Shaping a nanobody against an addiction module antidote protein

The target is an addiction module antidote protein, the antitoxin of a bacterial toxin–antitoxin pair. The site is a largely helical surface of aromatic and aliphatic side chains, interspersed with glycines and acidic residues.

Target sequence, possibly a single domain: MKFNEFDQTVIEMLQEDPAFAVEYIKGAFAGLDEQNGEVLFLLALRRLVEARGGVSKIAAETKLNRETLYRTLSARGNPTISTTKKIINAAGIHFAELTG

Starting nanobody: QVQLVETGGGLVQPGGSLRLSCTASGFTSSSFLSNWVRQAPGKGLEWLSGIRERTGKTYYADSVKGRFTISRDNAKNTLYLQMNSLQPDDTAVYFCAKLQGFFFGDPSNGPGFIWGQGTQVTVSS

Modelled complex:
């Protein structure tokens, strides 16, 4: 499977375009009810975190434990609503933008 | 119902060129990124290129950069892949893949991806 460059392309789009970042996370959030929706939402959060400087930087900004954040964003993670809000806010997105 | 139809594949000699087309029906402006992906015989899927629907910015895998050019004609709802300097290693089934809606995964397994049937490209002397 050769999708590493696709993943990096999405990360670059998130870095370069704040409006895209909002649409991207909004789309992933709206897709939570779809098959694999939770796993794909976690993937979206991970890509957003990578676009904003990586787990270490986001953990520092949110005052979350770095290793806990890494586990929470893995495919088997289960972030709390509070943690999800902190990550999205640190990425420069208000949680209310995901609903409308 | 959304459908994608790839055309333009065929047999070409090494060094040759082909232009692939992907025409979408029922597809809307809800797509964020339109993509070309290929699968060589006995191998997995390989992402090749993407184009931002909103901005037109293009992205390429290193394996095709400089040889392939992605483009689109929004009036015809058609995505293109111009392939130059083709080599035997480019032999594969070529697919276009578009996101329908707001969900973003990998092209191979995301619930919002719509795939065509593919078009065969064979590069052989």
């Amino acid at each position: 499977m050769k999708f590493n460059e696709f993943d990096q392309t999405v990360i670059e789009m998130l870095q370069e375009d704040p409006a895209f970042a909002v649409e991207y996370i909004k789309g992933a959030f709206a897709g939570l009810d779809e098959q694999n929706g939770e796993v794909l939402f976690l993937l979206a959060l991970r890509r957003l975190v990578e676009a904003r400087g990586g787990v270490s930087k986001i953990a520092a900004e949110t005052k979350l434990n770095r290793e806990t954040l890494y586990r929470t964003l893995s495919a088997r993670g289960n972030p709390t609503i509070s943690t999800t809000k902190k990550i999205i806010n640190a990425a420069g997105i208000h949680f209310a933008e995901l609903t409308g | 119902q959304v459908q994608l139809v790839e055309t333009g594949g065929g047999l070409v000699q090494p060094g040759g060129s082909l232009r692939l087309s992907c025409t979408a029906s029922g597809f809307t402006s809800s797509s964020f990124l339109s993509n070309w992906v290929r699968q060589a015989p006995g191998k997995g899927l390989e992402w090749l290129s993407g184009i931002r629907e909103r901005t037109g910015k293009t992205y390429y895998a290193d394996s095709v950069k400089g040889r392939f050019t992605i483009s689109r004609d929004n009036a015809k709802n058609t995505l293109y892949l111009q392939m130059n300097s083709l080599q035997p290693d480019d032999t594969a089934v070529y697919f276009c893949a578009k996101l329908q809606g707001f969900f973003f995964g990998d092209p191979s397994n995301g619930p919002g991806f719509i795939w065509g049937q593919g078009t065969q490209v064979t590069v052989s002397s």

Numbering runs sequentially along each chain rather than by an antibody scheme. Initially, the binder's CDR3 loop lays three consecutive phenylalanines against target residues including Val10, Tyr24, Gly31 and Leu40. CDR1 and CDR2 gather around target Met13 and Phe20, while the framework meets the target's N-terminal stretch.

All structures and outcomes here are computed predictions, and none has been checked by experiment. Each variant is made from, and compared with, the best binder so far, called the parent sequence.

Problem: Binder Arg52 in CDR2 rests on target Met13 and Phe20 and forms a salt bridge with Asp17. How would binding shift on mutating arginine 52 to lysine?

Solution: It would probably not shift. Lys52 keeps all three partners, so another long, positive side chain appears to do the same job. The parent sequence stays.

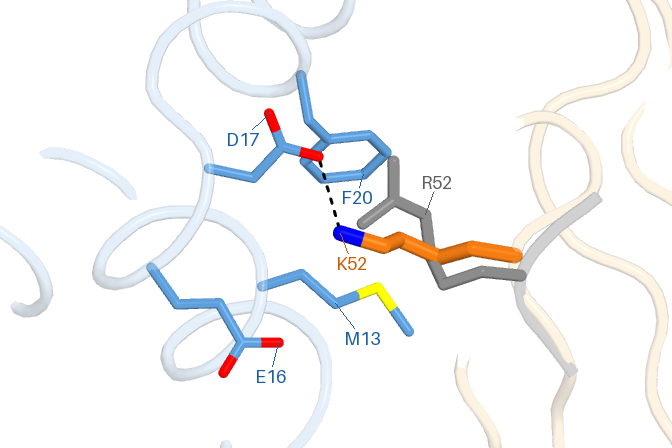
Arginine 52 to lysine, with the old side chain gray, the new one orange, and target Met13, Glu16, Asp17 and Phe20 blue. Here and below, any dashes link polar atoms that lie close in one sampled model; only those that persist from model to model count as bonds in the text.

Problem: Binder Tyr59 in CDR2 lies against target Thr9 and Met13. Would the tyrosine 59 to phenylalanine variant be preferred over the parent sequence?

Solution: No; neither is predicted to bind better. Phe59 covers the same residues, suggesting that the ring matters more than its hydroxyl.

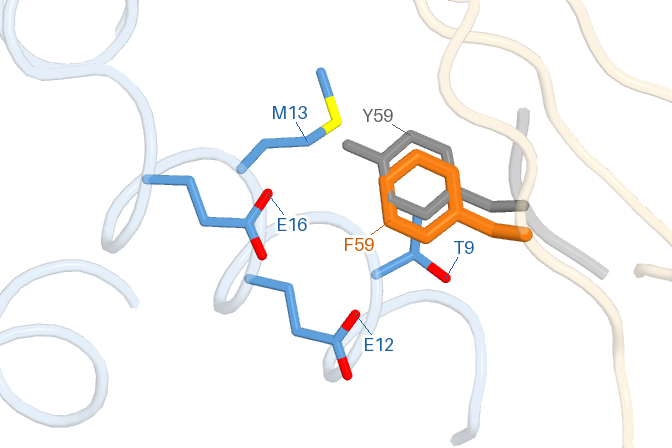
Tyrosine 59 to phenylalanine, with target Thr9, Glu12, Met13 and Glu16.

Problem: Binder Ser108 in CDR3 contacts target Phe3. Should serine 108 to asparagine go into affinity maturation?

Solution: It is optional, since predicted binding seems unaffected, and it is left out. Asn108 only grazes target Phe3, so that contact probably contributes little.

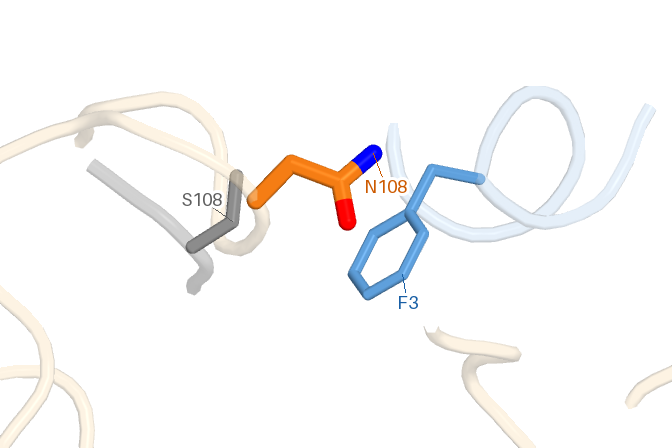
Serine 108 to asparagine, with target Phe3.

Problem: In CDR3, binder Gly105 brushes target Phe6, Leu40 and Arg47, while binder Gly110 has no consistent partner. Is binding increased, decreased or unchanged by glycine 105 to serine with glycine 110 to methionine?

Solution: Unchanged, by prediction. The binder shifts, Met110 reaches target Phe3, and Ser105 makes no lasting contact. Other CDR3 residues lose packing against target Phe6, Tyr24 and Ala30, so gains and losses may cancel. Neither mutation is kept.

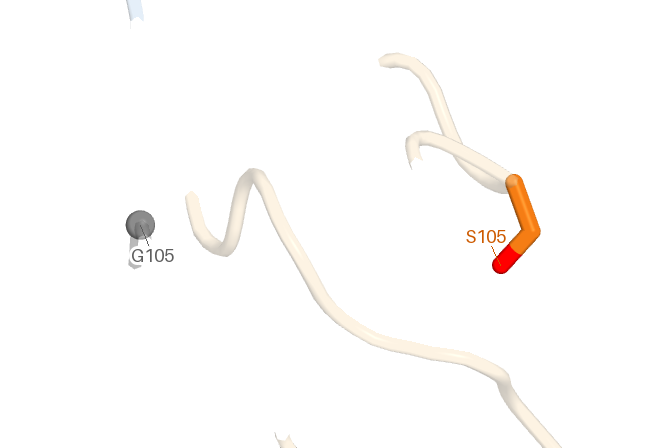
Glycine 105 to serine, with the old binder overlaid on the new pose and no target residue near enough to draw.

Problem: Binder Gly105 sits at the fringe of target Phe6, Leu40 and Arg47. Is the binder worse after glycine 105 to glutamine?

Solution: No, it is expected to bind about the same. Gln105 merely skims target Leu40, apparently adding nothing useful, and glycine stays.

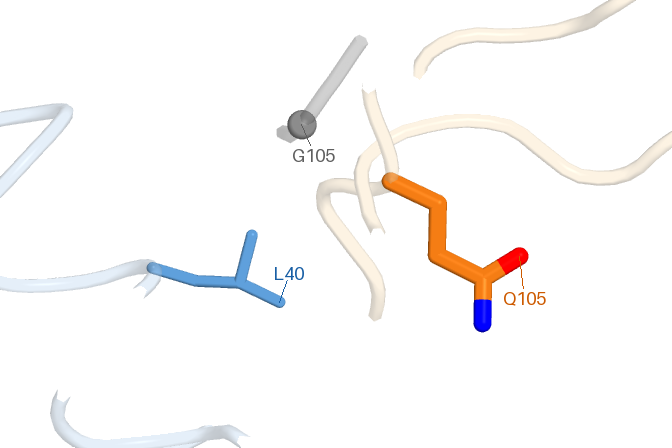
Glycine 105 to glutamine, with target Leu40.

Problem: Binder Asp106 in CDR3 makes glancing contact with target Phe6 and Arg47. How would binding shift with aspartate 106 to threonine?

Solution: No shift is predicted, and aspartate stays. Thr106 touches the same pair just as lightly, which suggests that the negative charge gains little from the nearby arginine.

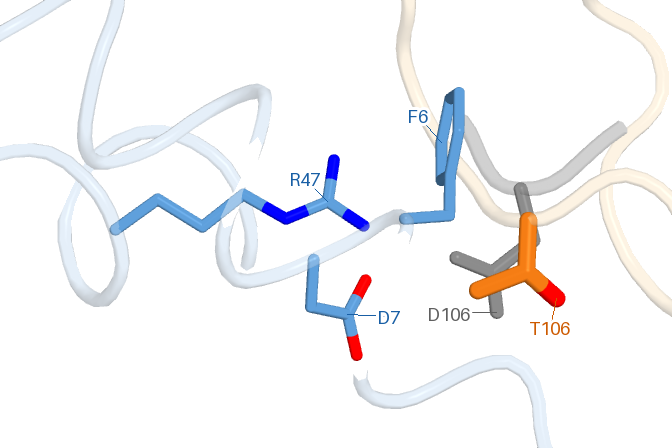
Aspartate 106 to threonine, with target Phe6, Asp7 and Arg47.

Problem: Binder Phe104 in CDR3 presses against target Val10 and Tyr24, while binder Asp106 brushes target Phe6 and Arg47. Would a variant with phenylalanine 104 to serine and aspartate 106 to glutamate be preferred?

Solution: No, the parent sequence is predicted to bind better. Neither new residue holds a contact, and binder Leu33 and Phe102 also lose packing. Removing an aromatic ring from a hydrophobic patch is the likelier cause, although neither mutation is tested alone.

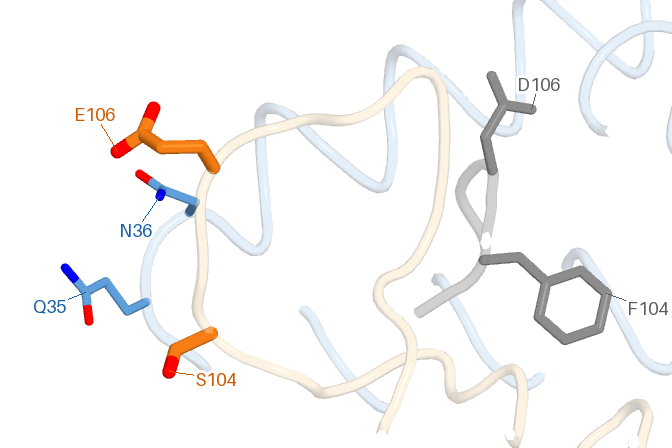
Phenylalanine 104 to serine and aspartate 106 to glutamate, old binder overlaid on the new pose, with target Gln35 and Asn36.

Problem: Binder Phe103 covers target Gly31, Gly37 and Leu40, and its neighbour Phe104 covers target Val10 and Tyr24. Should phenylalanine 103 to leucine with phenylalanine 104 to serine go into affinity maturation?

Solution: No; the pair seems to undermine predicted binding. The pose shifts, Leu103 scarcely reaches target Leu40, and Ser104 has no partner. Binder Leu99 picks up target Tyr24, apparently too little to replace two rings. Ser104 is common to this variant and the previous one, which casts suspicion on it without isolating it.

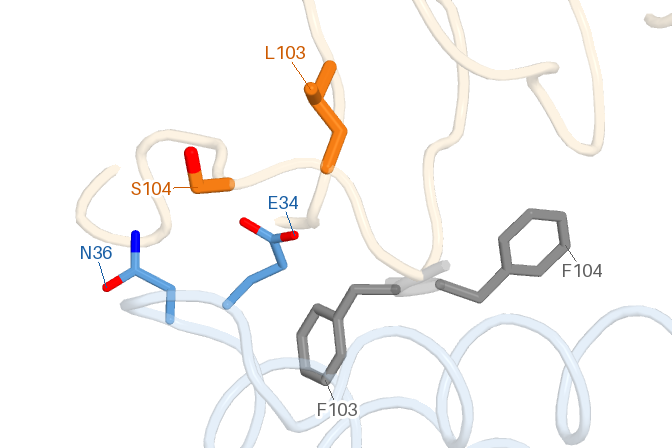
Phenylalanine 103 to leucine and phenylalanine 104 to serine, old binder overlaid on the new pose, with target Glu34 and Asn36.

Problem: Binder Pro111 in CDR3 leans on target Leu40. Is binding increased, decreased or unchanged by proline 111 to leucine?

Solution: Increased, according to the prediction. Leu111 keeps target Leu40 and adds Asn36 in a target loop, while the backbone of binder Gly105 gains a hydrogen bond to target Arg47. Leucine's longer reach probably helps, and releasing proline's backbone constraint may let CDR3 settle. This variant becomes the parent sequence.

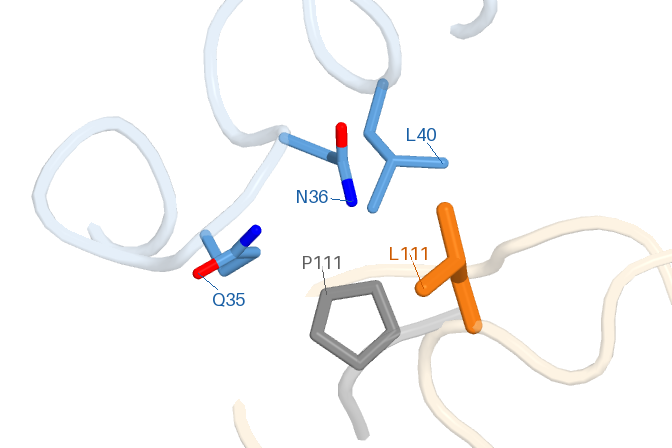
Proline 111 to leucine, with target Gln35, Asn36 and Leu40.

Problem: Binder Tyr59 lies over target Thr9 and Met13, and binder Pro107 in CDR3 sits against target Phe6. Is the binder worse after tyrosine 59 to arginine with proline 107 to glycine?

Solution: Yes, it is predicted to bind far worse. Arg59 hydrogen-bonds to target Thr9 but gives up the ring's packing, and Gly107 loses target Phe6. The binder shifts, also losing polar links to target Glu5 and Glu16. One new hydrogen bond probably cannot repay the loss of nonpolar surface at both positions.

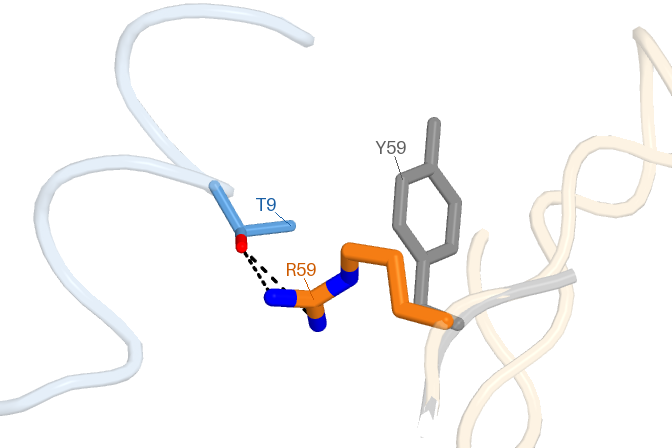
Tyrosine 59 to arginine, old binder overlaid on the new pose, with target Thr9.

Problem: In the current parent sequence, binder Phe102 in CDR3 rests on target Gly27, and binder Pro107 on target Phe6. How would binding shift with phenylalanine 102 to threonine and proline 107 to tryptophan?

Solution: It is predicted to weaken. Trp107 still meets target Phe6, but Thr102 only brushes target Glu23 and Gly27. A glycine leaves a helix surface open to a broad ring, and threonine may be too short to cover it. The bulky tryptophan could also contribute.

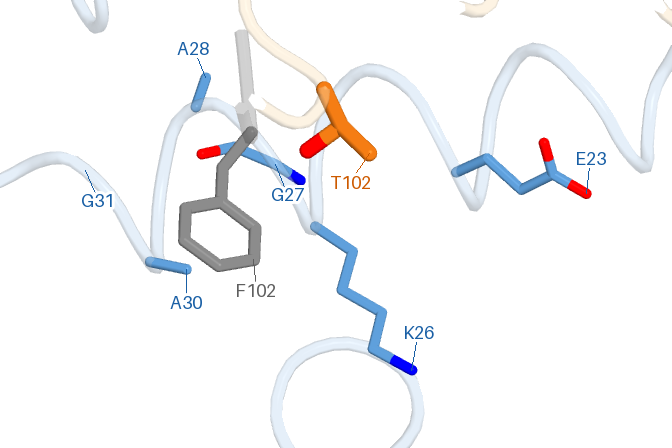
Phenylalanine 102 to threonine, with target residues including Glu23, Gly27 and Gly31.

Problem: Binder Phe102 contacts target Gly27, while binder Phe103 now spans target Gly31, Glu34 and Leu40. Would a variant with phenylalanine 102 to leucine and phenylalanine 103 to glutamate be preferred?

Solution: No, modelled binding is better for the parent sequence. In a shifted pose, Leu102 fits against target Gly27 and Ala28, but Glu103 only skims target Gly27 and Ala30. A carboxylate plausibly suits neither the target's nonpolar Leu40 nor its acidic Glu34, though the two mutations cannot be separated.

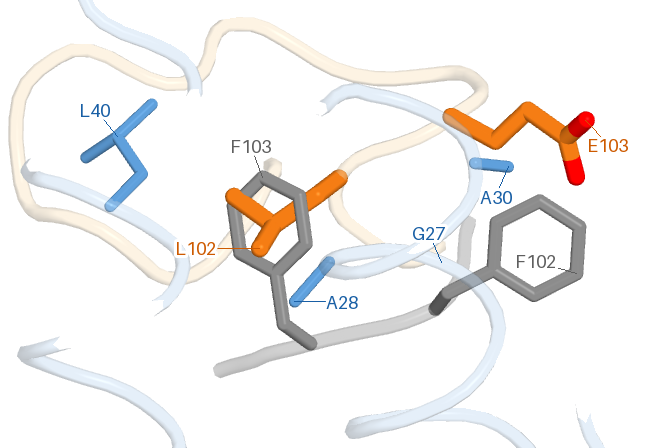
Phenylalanine 102 to leucine and phenylalanine 103 to glutamate, old binder overlaid on the new pose, with target Gly27, Ala28, Ala30 and Leu40.

Problem: Binder Arg52 touches target Met13 and pairs with target Asp17. Should arginine 52 to aspartate go into affinity maturation?

Solution: It is optional; computed binding seems unaffected, and the parent sequence stays. Asp52 keeps target Met13 but loses the salt bridge. Tolerance of a charge reversal suggests that this bridge is worth little, as is common for ion pairs exposed to water.

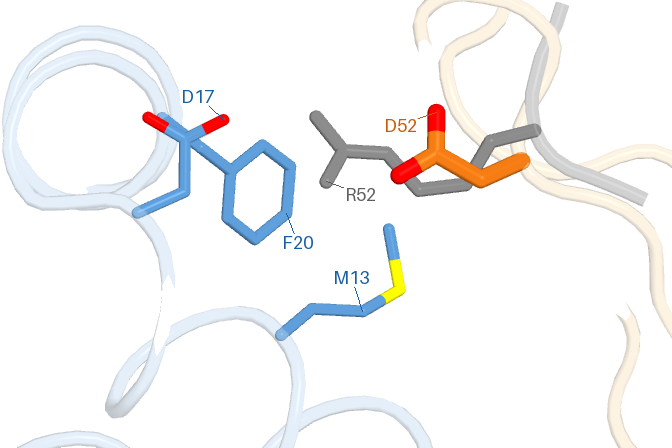
Arginine 52 to aspartate, with target Met13, Asp17 and Phe20.

Problem: Binder Arg52 engages target Met13 and Asp17, and binder Pro107 meets target Phe6. Is binding increased, decreased or unchanged by arginine 52 to serine with proline 107 to isoleucine?

Solution: Predicted binding is increased. Ser52 hardly reaches target Met13, Ile107 holds target Phe6, and binder Asp106 gains contact with target Leu43. Because position 52 has been indifferent to change, a better CDR3 fit around isoleucine is plausible, but neither mutation is isolated. Both enter the parent sequence.

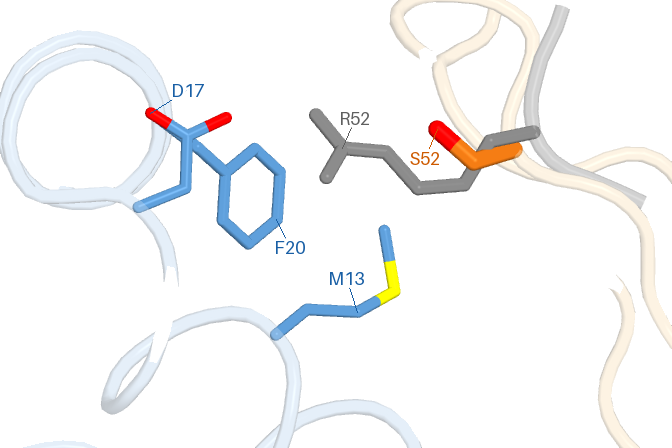
Arginine 52 to serine, with target Met13, Asp17 and Phe20.

Problem: In CDR2, binder Ser52 grazes target Met13, and binder Lys57 forms salt bridges with target Glu12 and Glu16. Is the binder worse after serine 52 to isoleucine with lysine 57 to tyrosine?

Solution: No, it is predicted to bind better, and both mutations are carried forward. Neither new residue has a stable target partner, and binder Arg54 also loses its bridge to target Asp17. In CDR3, Phe102 gains target Phe20 and Phe103 gains target Glu34. The benefit may be indirect, since contacts at the mutated positions do not explain it.

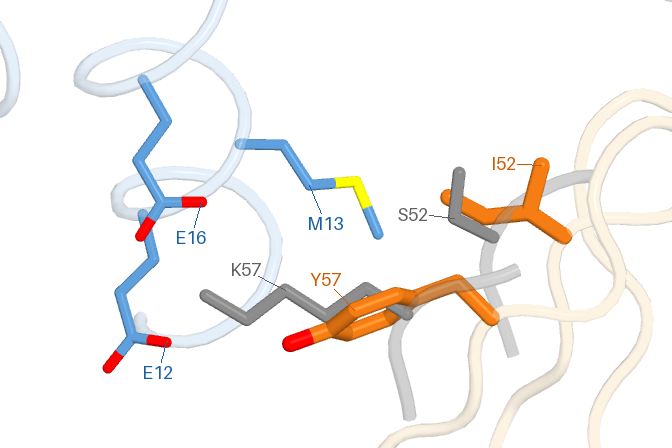
Serine 52 to isoleucine and lysine 57 to tyrosine, with target Glu12, Met13 and Glu16.

Problem: Binder Phe104 now nestles among target Phe6, Val10, Phe20 and Tyr24, while binder Leu111 meets target Asn36 and Leu40. How would binding shift with phenylalanine 104 to glycine and leucine 111 to glutamate?

Solution: It is expected to weaken greatly. Neither replacement holds on to the target, and the binder docks differently. Deleting one hydrophobic side chain and charging another probably removes two anchors at once.

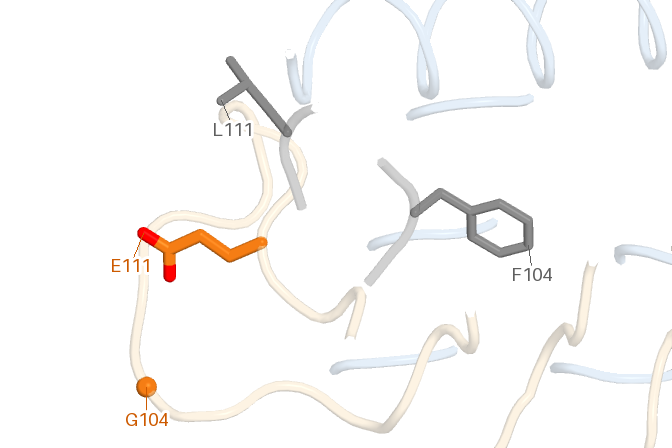
Phenylalanine 104 to glycine and leucine 111 to glutamate, old binder overlaid on the new pose, with no target residue near enough to draw.

Problem: Binder Phe102 now lies against target Phe20 and Glu23, and binder Ile107 against target Phe6. Would a variant with phenylalanine 102 to tyrosine and isoleucine 107 to tyrosine be preferred?

Solution: No, the parent sequence is predicted to bind far better. The variant adopts another pose, with Tyr102 on target Gln35 and Ile107's replacement just brushing target Leu43. Added bulk or hydroxyl groups may fit the original nonpolar contacts poorly, but either mutation could be responsible.

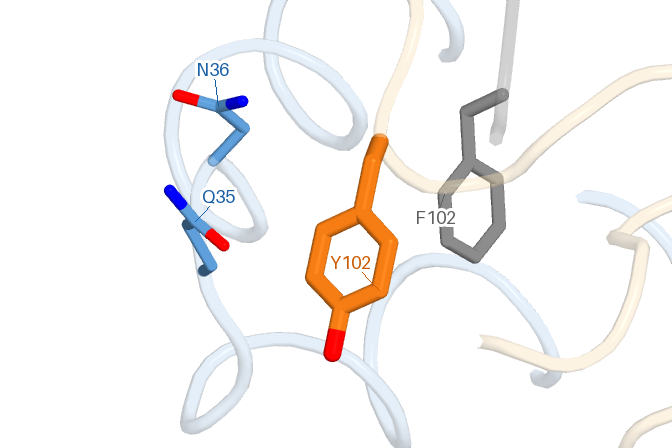
Phenylalanine 102 to tyrosine, old binder overlaid on the new pose, with target Gln35 and Asn36.

Problem: Binder Tyr59 contacts target Thr9 and Met13, and binder Phe103 covers target Gly31, Glu34 and Leu40. Should tyrosine 59 to phenylalanine with phenylalanine 103 to glycine go into affinity maturation?

Solution: No; modelled binding is severely undermined. The binder sits differently, with Phe59 on target Met13 and Phe20 and Gly103 lacking a partner. Phe59 alone is neutral in the starting sequence, so losing the ring at 103 is the probable cause.

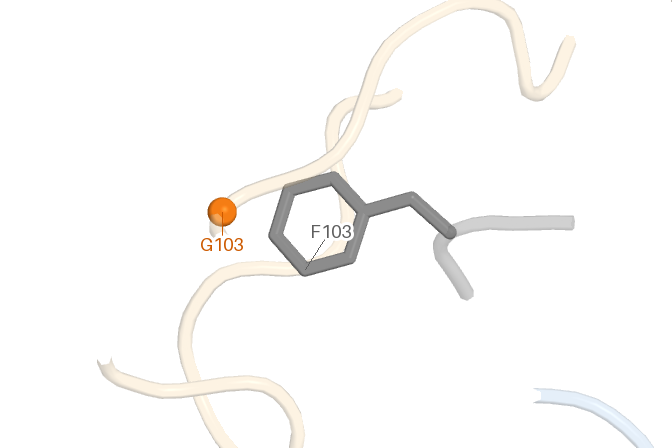
Phenylalanine 103 to glycine, old binder overlaid on the new pose, with no target residue near enough to draw.

The best design overall carries arginine 52 to isoleucine, lysine 57 to tyrosine, proline 107 to isoleucine and proline 111 to leucine. It is predicted to bind far better than the starting nanobody, and its interface is modelled with confidence.

Final sequence: QVQLVETGGGLVQPGGSLRLSCTASGFTSSSFLSNWVRQAPGKGLEWLSGIIERTGYTYYADSVKGRFTISRDNAKNTLYLQMNSLQPDDTAVYFCAKLQGFFFGDISNGLGFIWGQGTQVTVSS

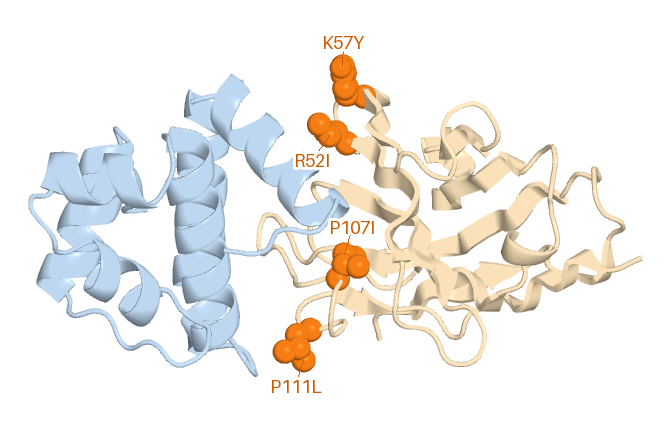
The final complex, with the target pale blue, the binder pale orange and side chains that differ from the start as orange spheres.

Against this target, the predictions favor a hydrophobic CDR3. Binder Phe104 sits among target Phe6, Val10, Phe20 and Tyr24, binder Phe103 covers target Gly31, Glu34 and Leu40, and binder Phe102 meets target Phe20 and Glu23. Branched aliphatic residues complete the surface, with Ile107 on target Phe6 and Leu111 on target Asn36 and Leu40, though only Leu111 shows its benefit alone. Outside CDR3, either tyrosine or phenylalanine at binder position 59 suits target Thr9 and Met13. Binder Phe32, Leu33 and Trp47 add packing whose importance is untested.

The CDR2 salt bridges appear dispensable, and the polar replacements at binder positions 105, 106 and 108 bring no predicted gain. The main thing to avoid is replacing the phenylalanines at 102 to 104, especially with small or charged residues: every variant that alters one is predicted to bind worse, although each carries two mutations. The predictions likewise disfavor stripping the nonpolar contacts from positions 59 and 107 together.